# Fitting a helical minibinder to FliS

An arginine stands at one end of a stretch of leucines and isoleucines on FliS, a flagellar secretion chaperone from Gammaproteobacteria. That charge and its oily neighborhood are the target site for a 92-residue minibinder. Every structure and every change in binding described here is computed rather than measured.

The target sequence: MSNYNSQEALKQYRQLGLETQINNASPHRLIQLLMDGTLDRLKGAKAAMDRGDSATKGVLIGKAMAIISGLRSSLNMDVENSDLPERLDGLYDYMGRRLLEASTYNKSEVIEEVIDLMKTIKSGWDGIEQQSQL

The starting binder: SRRRIRRLLRRLRRLVRRLVRAIARGDSPEAVERIIAETQRVISQIRRAKAEDGDVDPEDQREFNLLMLKFAVLVLEFQSLEDVEAAAAARQ

A model of the two together, with the target as the first chain:
């Protein structure tokens, strides 16, 4: 948001950061980025809903739901001796359904519920020993 | 079967690399969207092959999961670029 020159400044910044971010990132770090991206969009969607900006709210909820779908798709359901992937899959599915309800009926408190749930999941994820290597 | 999945994984790896370059270069949204669409089709083909064959090498499964995460982050970055451009256009 701080840079409006999308032609030159964004290209240079993104080229330098994106290749590094993707090429060297661990699975743990990639998931952190997706969780942060979800939180950012949900916070924006709640603010837009609270001010009556239905178009912005819908776009941001849609983008958040797409990121959650990506998190679901990356789950390894074949991990032995763990039901964590299945439990996470259920939580992500629940979050998607709640976000659709929040958008349909303008329930700002339901967006906040999903934000809190994602914060809880992310807190557990951030606490895992495998810290970002970059 | 395992050979088919590995061939599709090589294609997925190349598409993810292409997507990184396209976004980093600032290629048009239409060009980036075409790469995203092709990547989604290959992901669907891999999922179908896994369901049909049922015998997936654990290393191949791990690589598939990693490429899926990278793809999701790239879509996020593409969305972020579009948001910045839309905000700039709306204000000026």
């Amino acid at each position: 948001m701080s840079n409006y020159n999308s032609q030159e400044a964004l290209k240079q910044y993104r080229q330098l950061g994106l290749e590094t971010q993707i090429n060297n990132a661990s699975p743990h770090r990639l998931i952190q980025l997706l969780m942060d991206g979800t939180l950012d969009r949900l916070k924006g969607a709640k603010a837009a809903m609270d001010r009556g900006d239905s178009a912005t709210k819908g776009v941001l909820i849609g983008k958040a739901m797409a990121i959650i779908s990506g998190l679901r798709s990356s789950l390894n359901m074949d991990v032995e001796n763990s039901d964590l992937p299945e439990r996470l899959d259920g939580l992500y599915d629940y979050m998607g359904r709640r976000l659709l309800e929040a958008s349909t009926y303008n329930k700002s408190e339901v967006i906040e519920e999903v934000i809190d749930l994602m914060k809880t999941i992310k807190s557990g994820w951030d606490g895992i020993e495998q810290q970002s290597q970059l | 079967s395992r050979r088919r999945i590995r061939r599709l994984l090589r294609r997925l790896r190349r598409l993810v690399r292409r997507l990184v370059r396209a976004i980093a270069r600032g290629d048009s949204p239409e060009a980036v969207e075409r790469i995203i669409a092709e990547t989604q089709r290959v992901i669907s083909q891999i999922r179908r092959a896994k369901a049909e064959d049922g015998d997936v090498d654990p290393e191949d499964q791990r690589e598939f999961n990693l490429l899926m995460l990278k793809f999701a982050v790239l879509v996020l970055e593409f969305q972020s670029l579009e948001d910045v451009e839309a905000a700039a256009a709306a204000r000026q």

The arginine is the target's Arg41. The binder's third helix runs toward it from the target's Pro27, crossing Leu30 and Leu34, while its first helix rests against the target's Leu18, Glu19 and Ile22. All mutations are in the binder, and each mutant is made from the best design so far. Mutations are carried forward only when the prediction improves.

## The tail, the first helix and the central patch

What would you expect alanine 88 to valine to do to binding? Probably nothing, the prediction says. Neither side chain keeps up any contact with FliS from this spot near the binder's tail. Elsewhere, the salt bridge from the binder's Glu77 to the target's Arg14 disappears at no apparent cost.

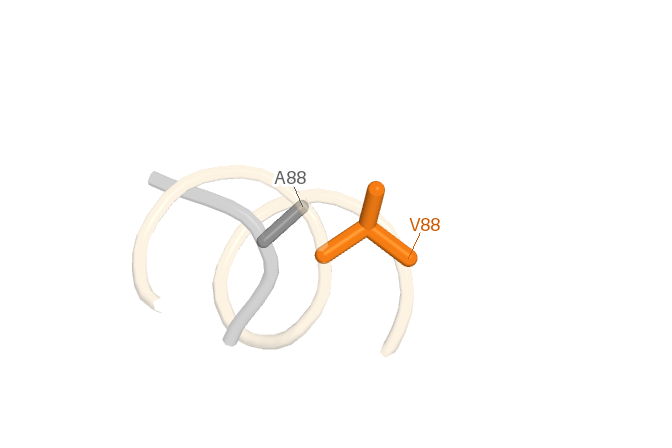
Alanine 88 to valine, with the old side chain in gray overlaid on the new in orange; target residues, blue in other close-ups, are too distant to draw. Here and below, any dashes link polar atoms that lie close in one sampled model; the description keeps to bonds found in a majority of the models.

Does binding survive alanine 24 to glutamate with glutamate 85 to alanine? Yes, it is predicted to stay intact. Ala24 touches the target's Glu19, whereas Glu24 lies against both Leu18 and Glu19 and hydrogen bonds to their backbone. Repulsion between the neighboring glutamates may offset that gain. Position 85 stays off the target, the binder's Leu81 picks up the target's Tyr13, and the Glu77 bridge goes again.

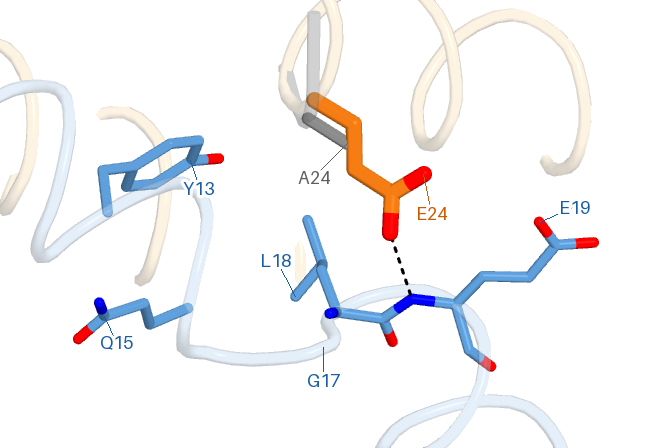
Alanine 24 to glutamate, beside the target's Gln15, Leu18 and Glu19.

Is the mutant with valine 73 to methionine and aspartate 83 to tyrosine a poorer binder? Yes, it is predicted to be far poorer, and it cannot be placed reliably on FliS. Val73 normally nestles in the target's central patch of Ile22, Leu30, Leu33 and Leu34, while Asp83 forms a salt bridge with the target's Lys63. Methionine may crowd the patch, and tyrosine lacks the charge for the bridge, so either could be responsible.

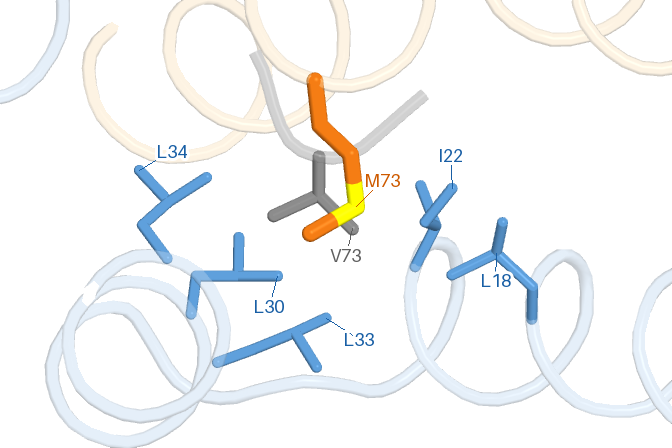
Valine 73 to methionine, among the target's Ile22, Leu30, Leu33 and Leu34.

Would alanine 24 to leucine bind better or worse than the best design so far? Worse, as modelled. Leucine keeps alanine's contact with the target's Glu19, reaches Gln15 and Leu18, and adds a backbone hydrogen bond with Gln15. These extra contacts do not explain the loss.

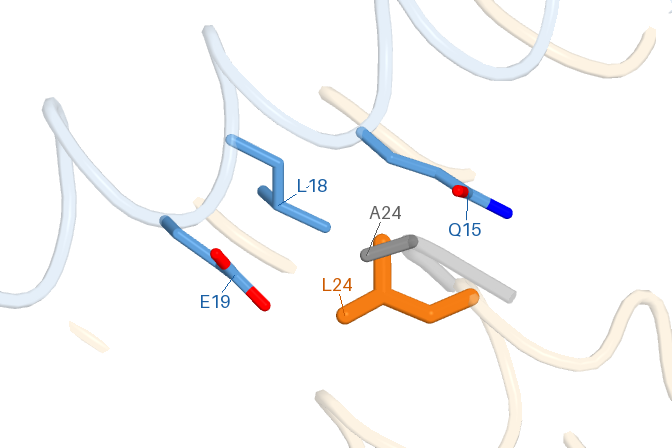
Alanine 24 to leucine, with the target's Gln15, Leu18 and Glu19.

What should isoleucine 23 to serine do to binding? It is expected to weaken it. Ile23 leans on the target's Leu18, while the small, polar serine only grazes Leu18 and Arg14. Lost hydrophobic contact is the likely cause. The Glu77 bridge also breaks, but earlier mutants shed it without penalty.

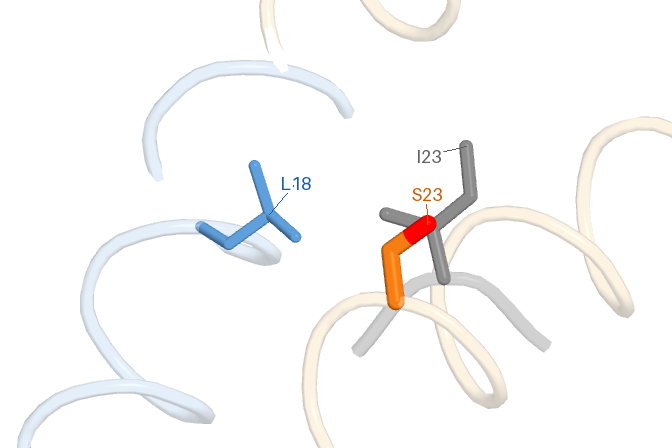
Isoleucine 23 to serine, next to the target's Leu18.

Does binding withstand valine 73 to threonine, leucine 74 to methionine and glutamine 79 to serine together? No, predicted binding weakens greatly, and no dependable complex emerges. Threonine resembles valine in shape but would bring a hydroxyl into the oily patch. Leu74's contacts with the target's Leu18 and Ile22 are also at stake, as are Gln79's hydrogen bond to Arg41 and its contact with Lys63. No single mutation can be blamed.

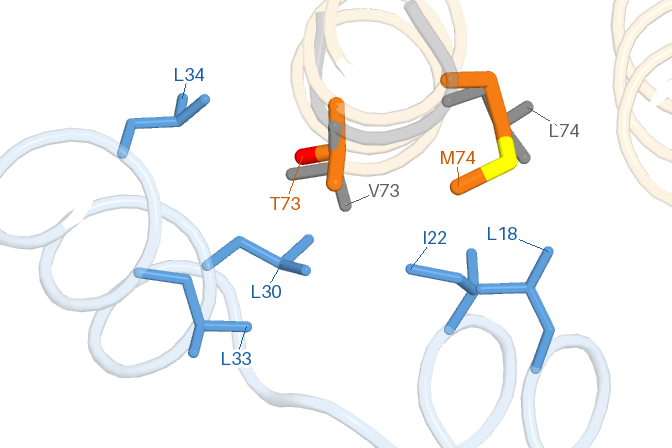
Valine 73 to threonine and leucine 74 to methionine, with the target's Leu18, Ile22, Leu30 and Leu34.

Does valine 73 to proline, on its own, make a poorer binder? Yes, a far poorer one by prediction, with no trustworthy position on the target. Proline lacks the amide hydrogen that a helix uses to hold itself together, so it probably distorts the third helix just where valine meets the central patch.

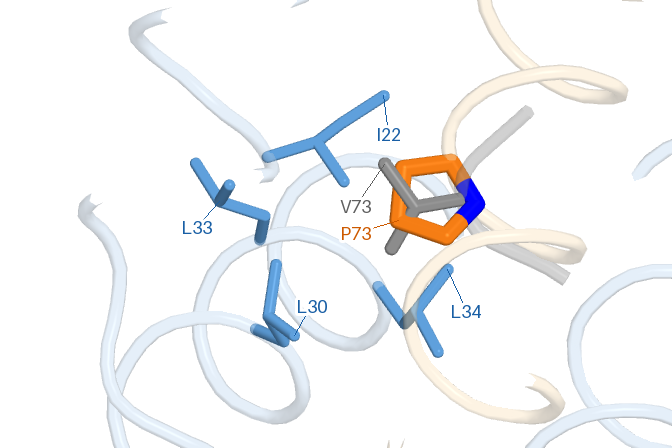
Valine 73 to proline, with the target's Ile22, Leu30, Leu33 and Leu34.

## Along the third helix, from the target's Pro27 to Arg41

Would leucine 66 to isoleucine with leucine 69 to phenylalanine bind better or worse? Neither, as computed. Position 66 stays against the target's Pro27. Phe69 keeps leucine's contacts with the target's Leu30, Ile31 and Ser74 and trades Pro27 for Leu34. Nearby, the binder's Lys70 gains the target's Leu30 and its Leu76 loses Gly37, apparently an even exchange.

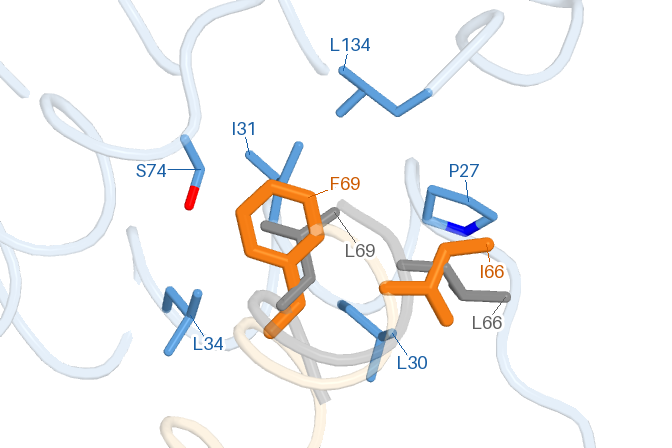
Leucine 69 to phenylalanine and leucine 66 to isoleucine, near the target's Pro27, Leu30, Ile31 and Leu34.

What would you expect from leucine 74 to isoleucine plus glutamine 79 to tyrosine? Predicted binding falls sharply, and the binder's placement becomes uncertain. Isoleucine changes the shape presented to the target's Leu18 and Ile22, while a tyrosine ring may fit poorly where glutamine meets Arg41 and Lys63. This mutant cannot separate the two effects.

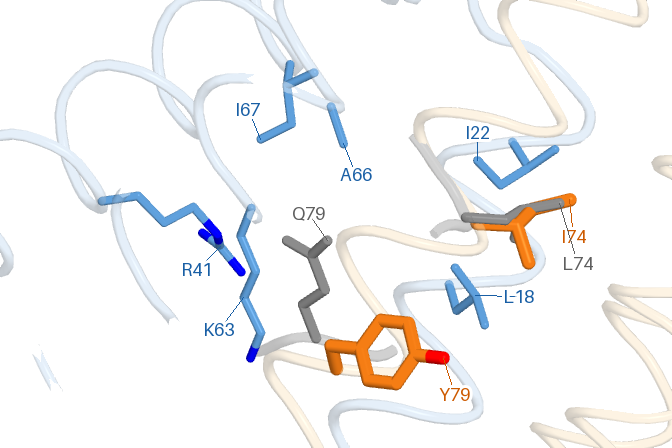
Glutamine 79 to tyrosine and leucine 74 to isoleucine, with the target's Leu18, Ile22, Arg41 and Lys63.

Does binding come through arginine 47 to lysine, lysine 70 to leucine and serine 80 to aspartate intact? No, it is predicted to weaken. Locally things look sound: Lys47 keeps the hydrogen bond to the target's Ser73, Leu70 touches Leu30 as well as Ile22, and Asp80 turns a hydrogen bond with Arg41 into a salt bridge. But the binder's Val73 slips off the target's Ile22 and Leu33, and its Leu76 leaves Gly37, suggesting a less well seated helix.

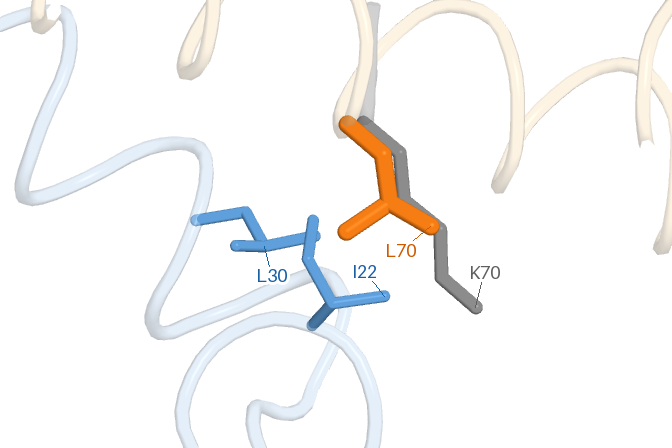
Lysine 70 to leucine, beside the target's Ile22 and Leu30.

Is the mutant with glutamate 77 to lysine and serine 80 to aspartate a poorer binder than the best design so far, still the starting one? No, it is predicted to be far better, and both mutations are carried forward. Position 77 gives up its bridge to the target's Arg14, stays against Leu18 and gains a hydrogen bond to Gln21. Asp80 again pairs with Arg41, offering a full negative charge where serine has only a hydroxyl. Neither mutation is tested alone, so the credit belongs to the pair.

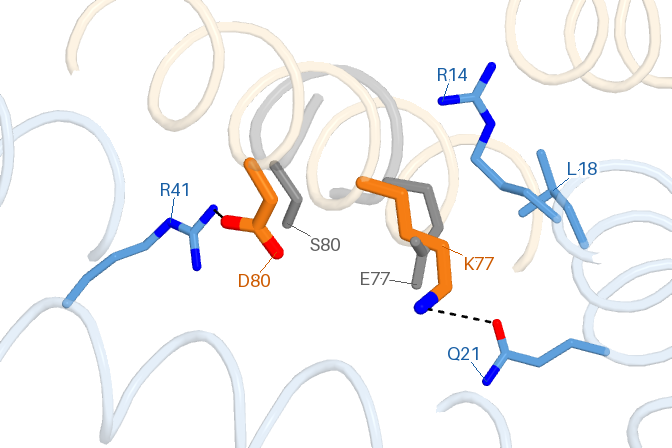
Glutamate 77 to lysine and serine 80 to aspartate, with the target's Arg14, Leu18, Gln21 and Arg41.

## Around the target's Gly70

Would alanine 72 to methionine bind better or worse? Better, by prediction, and the mutation is kept. Alanine touches the target's Leu34, and methionine extends from there to Gly70. Since glycine has no side chain, it plausibly leaves a hollow that a long, flexible group can fill. The gain comes even though the binder's Leu69 loses touch with the target's Ser74.

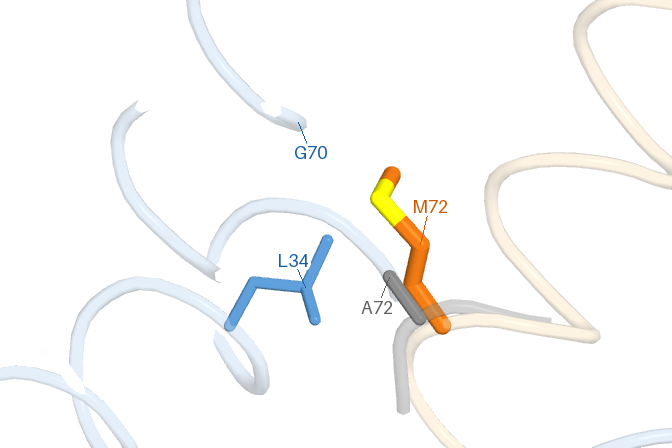
Alanine 72 to methionine, with the target's Leu34 and Gly70.

What should methionine 68 to phenylalanine, leucine 76 to valine and valine 84 to alanine do to binding? They are predicted to strengthen it, and all three join the best design so far. Met68 has no lasting contact at this stage, whereas Phe68 settles against the target's Gly70. Val76 retains the backbone hydrogen bond with Arg41 and the contact with the target's Ile67, but drops leucine's packing against Leu34 and Arg41. Position 84 stays clear of FliS, and the binder's Arg47 regains its hydrogen bond to the target's Ser73. Better coverage of Gly70 is one possible reason, though nothing isolates it.

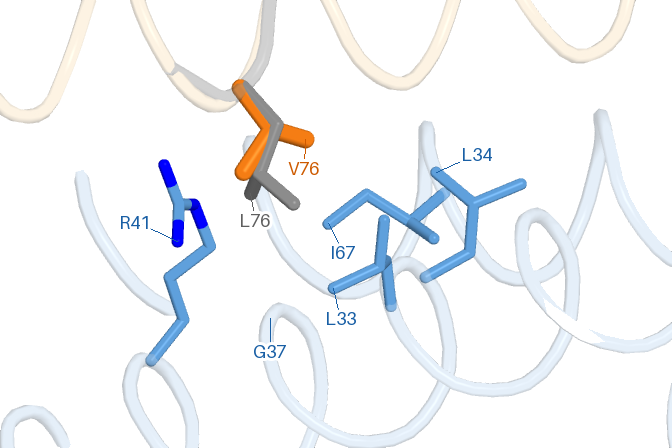
Leucine 76 to valine, near the target's Leu34, Gly37, Arg41 and Ile67.

## The rim of the central patch

Does binding survive leucine 66 to phenylalanine, leucine 74 to isoleucine and glutamine 79 to glutamate? Yes, modelled binding is about the same. Phe66 reaches the target's Leu30 as well as Pro27, Ile74 stays on Ile22, and Glu79 swaps a hydrogen bond to Arg41 for a salt bridge while remaining against Lys63. The binder's Ala24 also regains Glu19. Tolerance of Ile74 here casts suspicion on Tyr79 in the earlier pairing, although the surrounding design has changed.

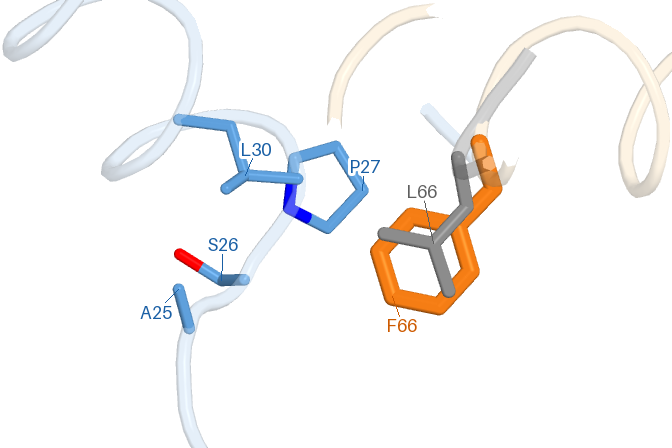
Leucine 66 to phenylalanine, beside the target's Pro27 and Leu30.

Do phenylalanine 68 to serine, leucine 74 to glutamate and aspartate 83 to alanine make a poorer binder? Yes, by prediction. Ser68 loses the target's Gly70, Glu74 only skims the Ile22 that leucine rests on, and Ala83 gives up an already faint contact with Lys63. The binder's Ile23 also parts from the target's Leu18. The combined loss of hydrophobic packing is a likely explanation.

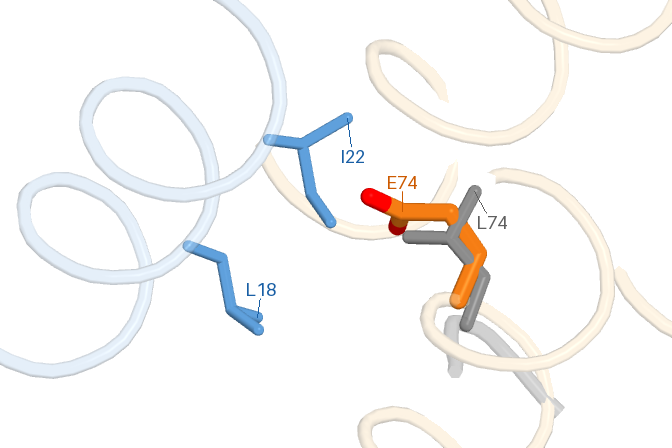
Leucine 74 to glutamate, with the target's Leu18 and Ile22.

Would leucine 69 to tyrosine with lysine 77 to histidine bind better or worse? About the same, as computed. Tyr69 keeps the target's Pro27, Leu30 and Ile31 and also reaches Ser74, hydrogen bonding to its backbone. His77 lies against Leu18 as lysine does, which hints that a full positive charge is not essential there.

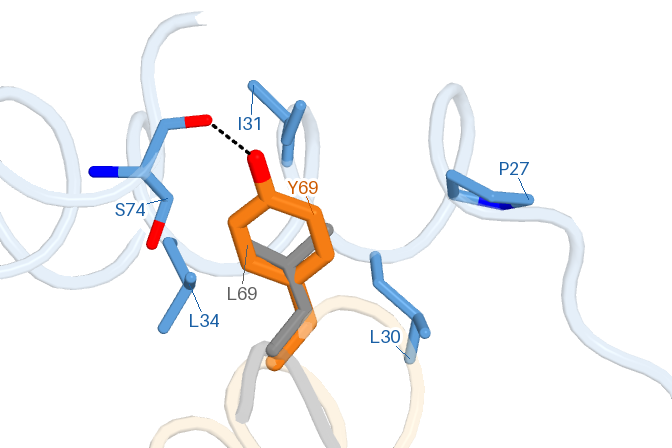
Leucine 69 to tyrosine, among the target's Pro27, Leu30, Ile31 and Ser74.

What would you expect of isoleucine 23 to valine, arginine 47 to glycine and lysine 70 to arginine? Predicted binding holds about level. Val23, still hydrophobic, keeps hold of the target's Leu18, while Gly47 forfeits the hydrogen bond to Ser73. Arg70 preserves lysine's contacts with Ile22, Leu30 and the Asn23 backbone, and adds packing against Asn23 and a hydrogen bond to the Ile22 backbone. These changes may cancel, or each may matter little.

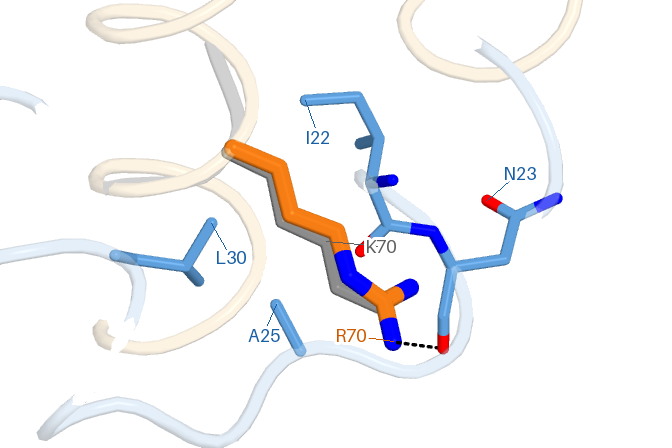
Lysine 70 to arginine, with the target's Ile22, Asn23, Ala25 and Leu30.

Does binding survive leucine 66 to tryptophan? Yes, it is predicted to remain intact, with no gain. Tryptophan keeps the contact with the target's Pro27 and adds a hydrogen bond to the backbone of Ala25, in a loop. Such a bond at the rim may simply replace one with water.

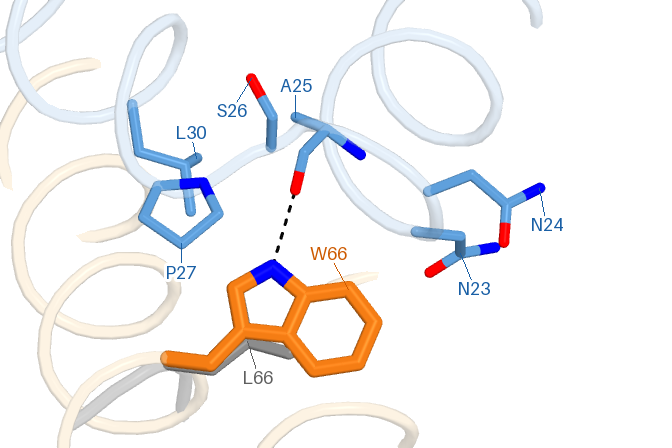
Leucine 66 to tryptophan, near the target's Ala25, Ser26 and Pro27.

## The whole interface

The best design overall combines methionine 68 to phenylalanine, alanine 72 to methionine, leucine 76 to valine, glutamate 77 to lysine, serine 80 to aspartate and valine 84 to alanine. It is predicted to bind far better than the starting design, through a confidently modelled interface.

Its sequence: SRRRIRRLLRRLRRLVRRLVRAIARGDSPEAVERIIAETQRVISQIRRAKAEDGDVDPEDQREFNLLFLKFMVLVVKFQDLEDAEAAAAARQ

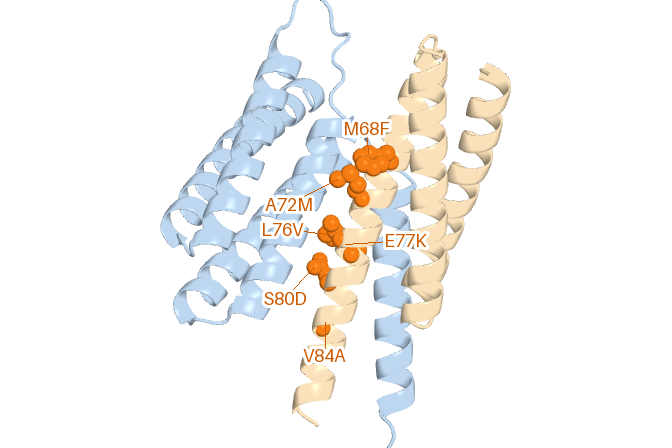
The final complex, with FliS in pale blue, the binder in pale orange and the mutated side chains as orange spheres.

The predictions favor an unbroken third helix with Val73 seated among the target's Ile22, Leu30, Leu33 and Leu34. Around it, they favor hydrophobic binder side chains: isoleucine or valine at 23 against the target's Leu18, leucine at 74 against Ile22, and a long methionine at 72 reaching Gly70. Phe68 and Val76 have support only as part of a group. Binder positions 66 and 69 accept both aliphatic and aromatic residues, with no evident reward for extra size.

At the target's Arg41, the predictions favor polar or acidic partners, with glutamine or glutamate at binder position 79 and aspartate at 80. The large predicted gain comes when that aspartate is combined with lysine in place of glutamate at 77.

They argue against proline at 73, serine at 23 and leucine at 24. With less certainty, since these come in combinations, they also disfavor methionine or threonine at 73, tyrosine at 79, and polar replacements at 68 and 74.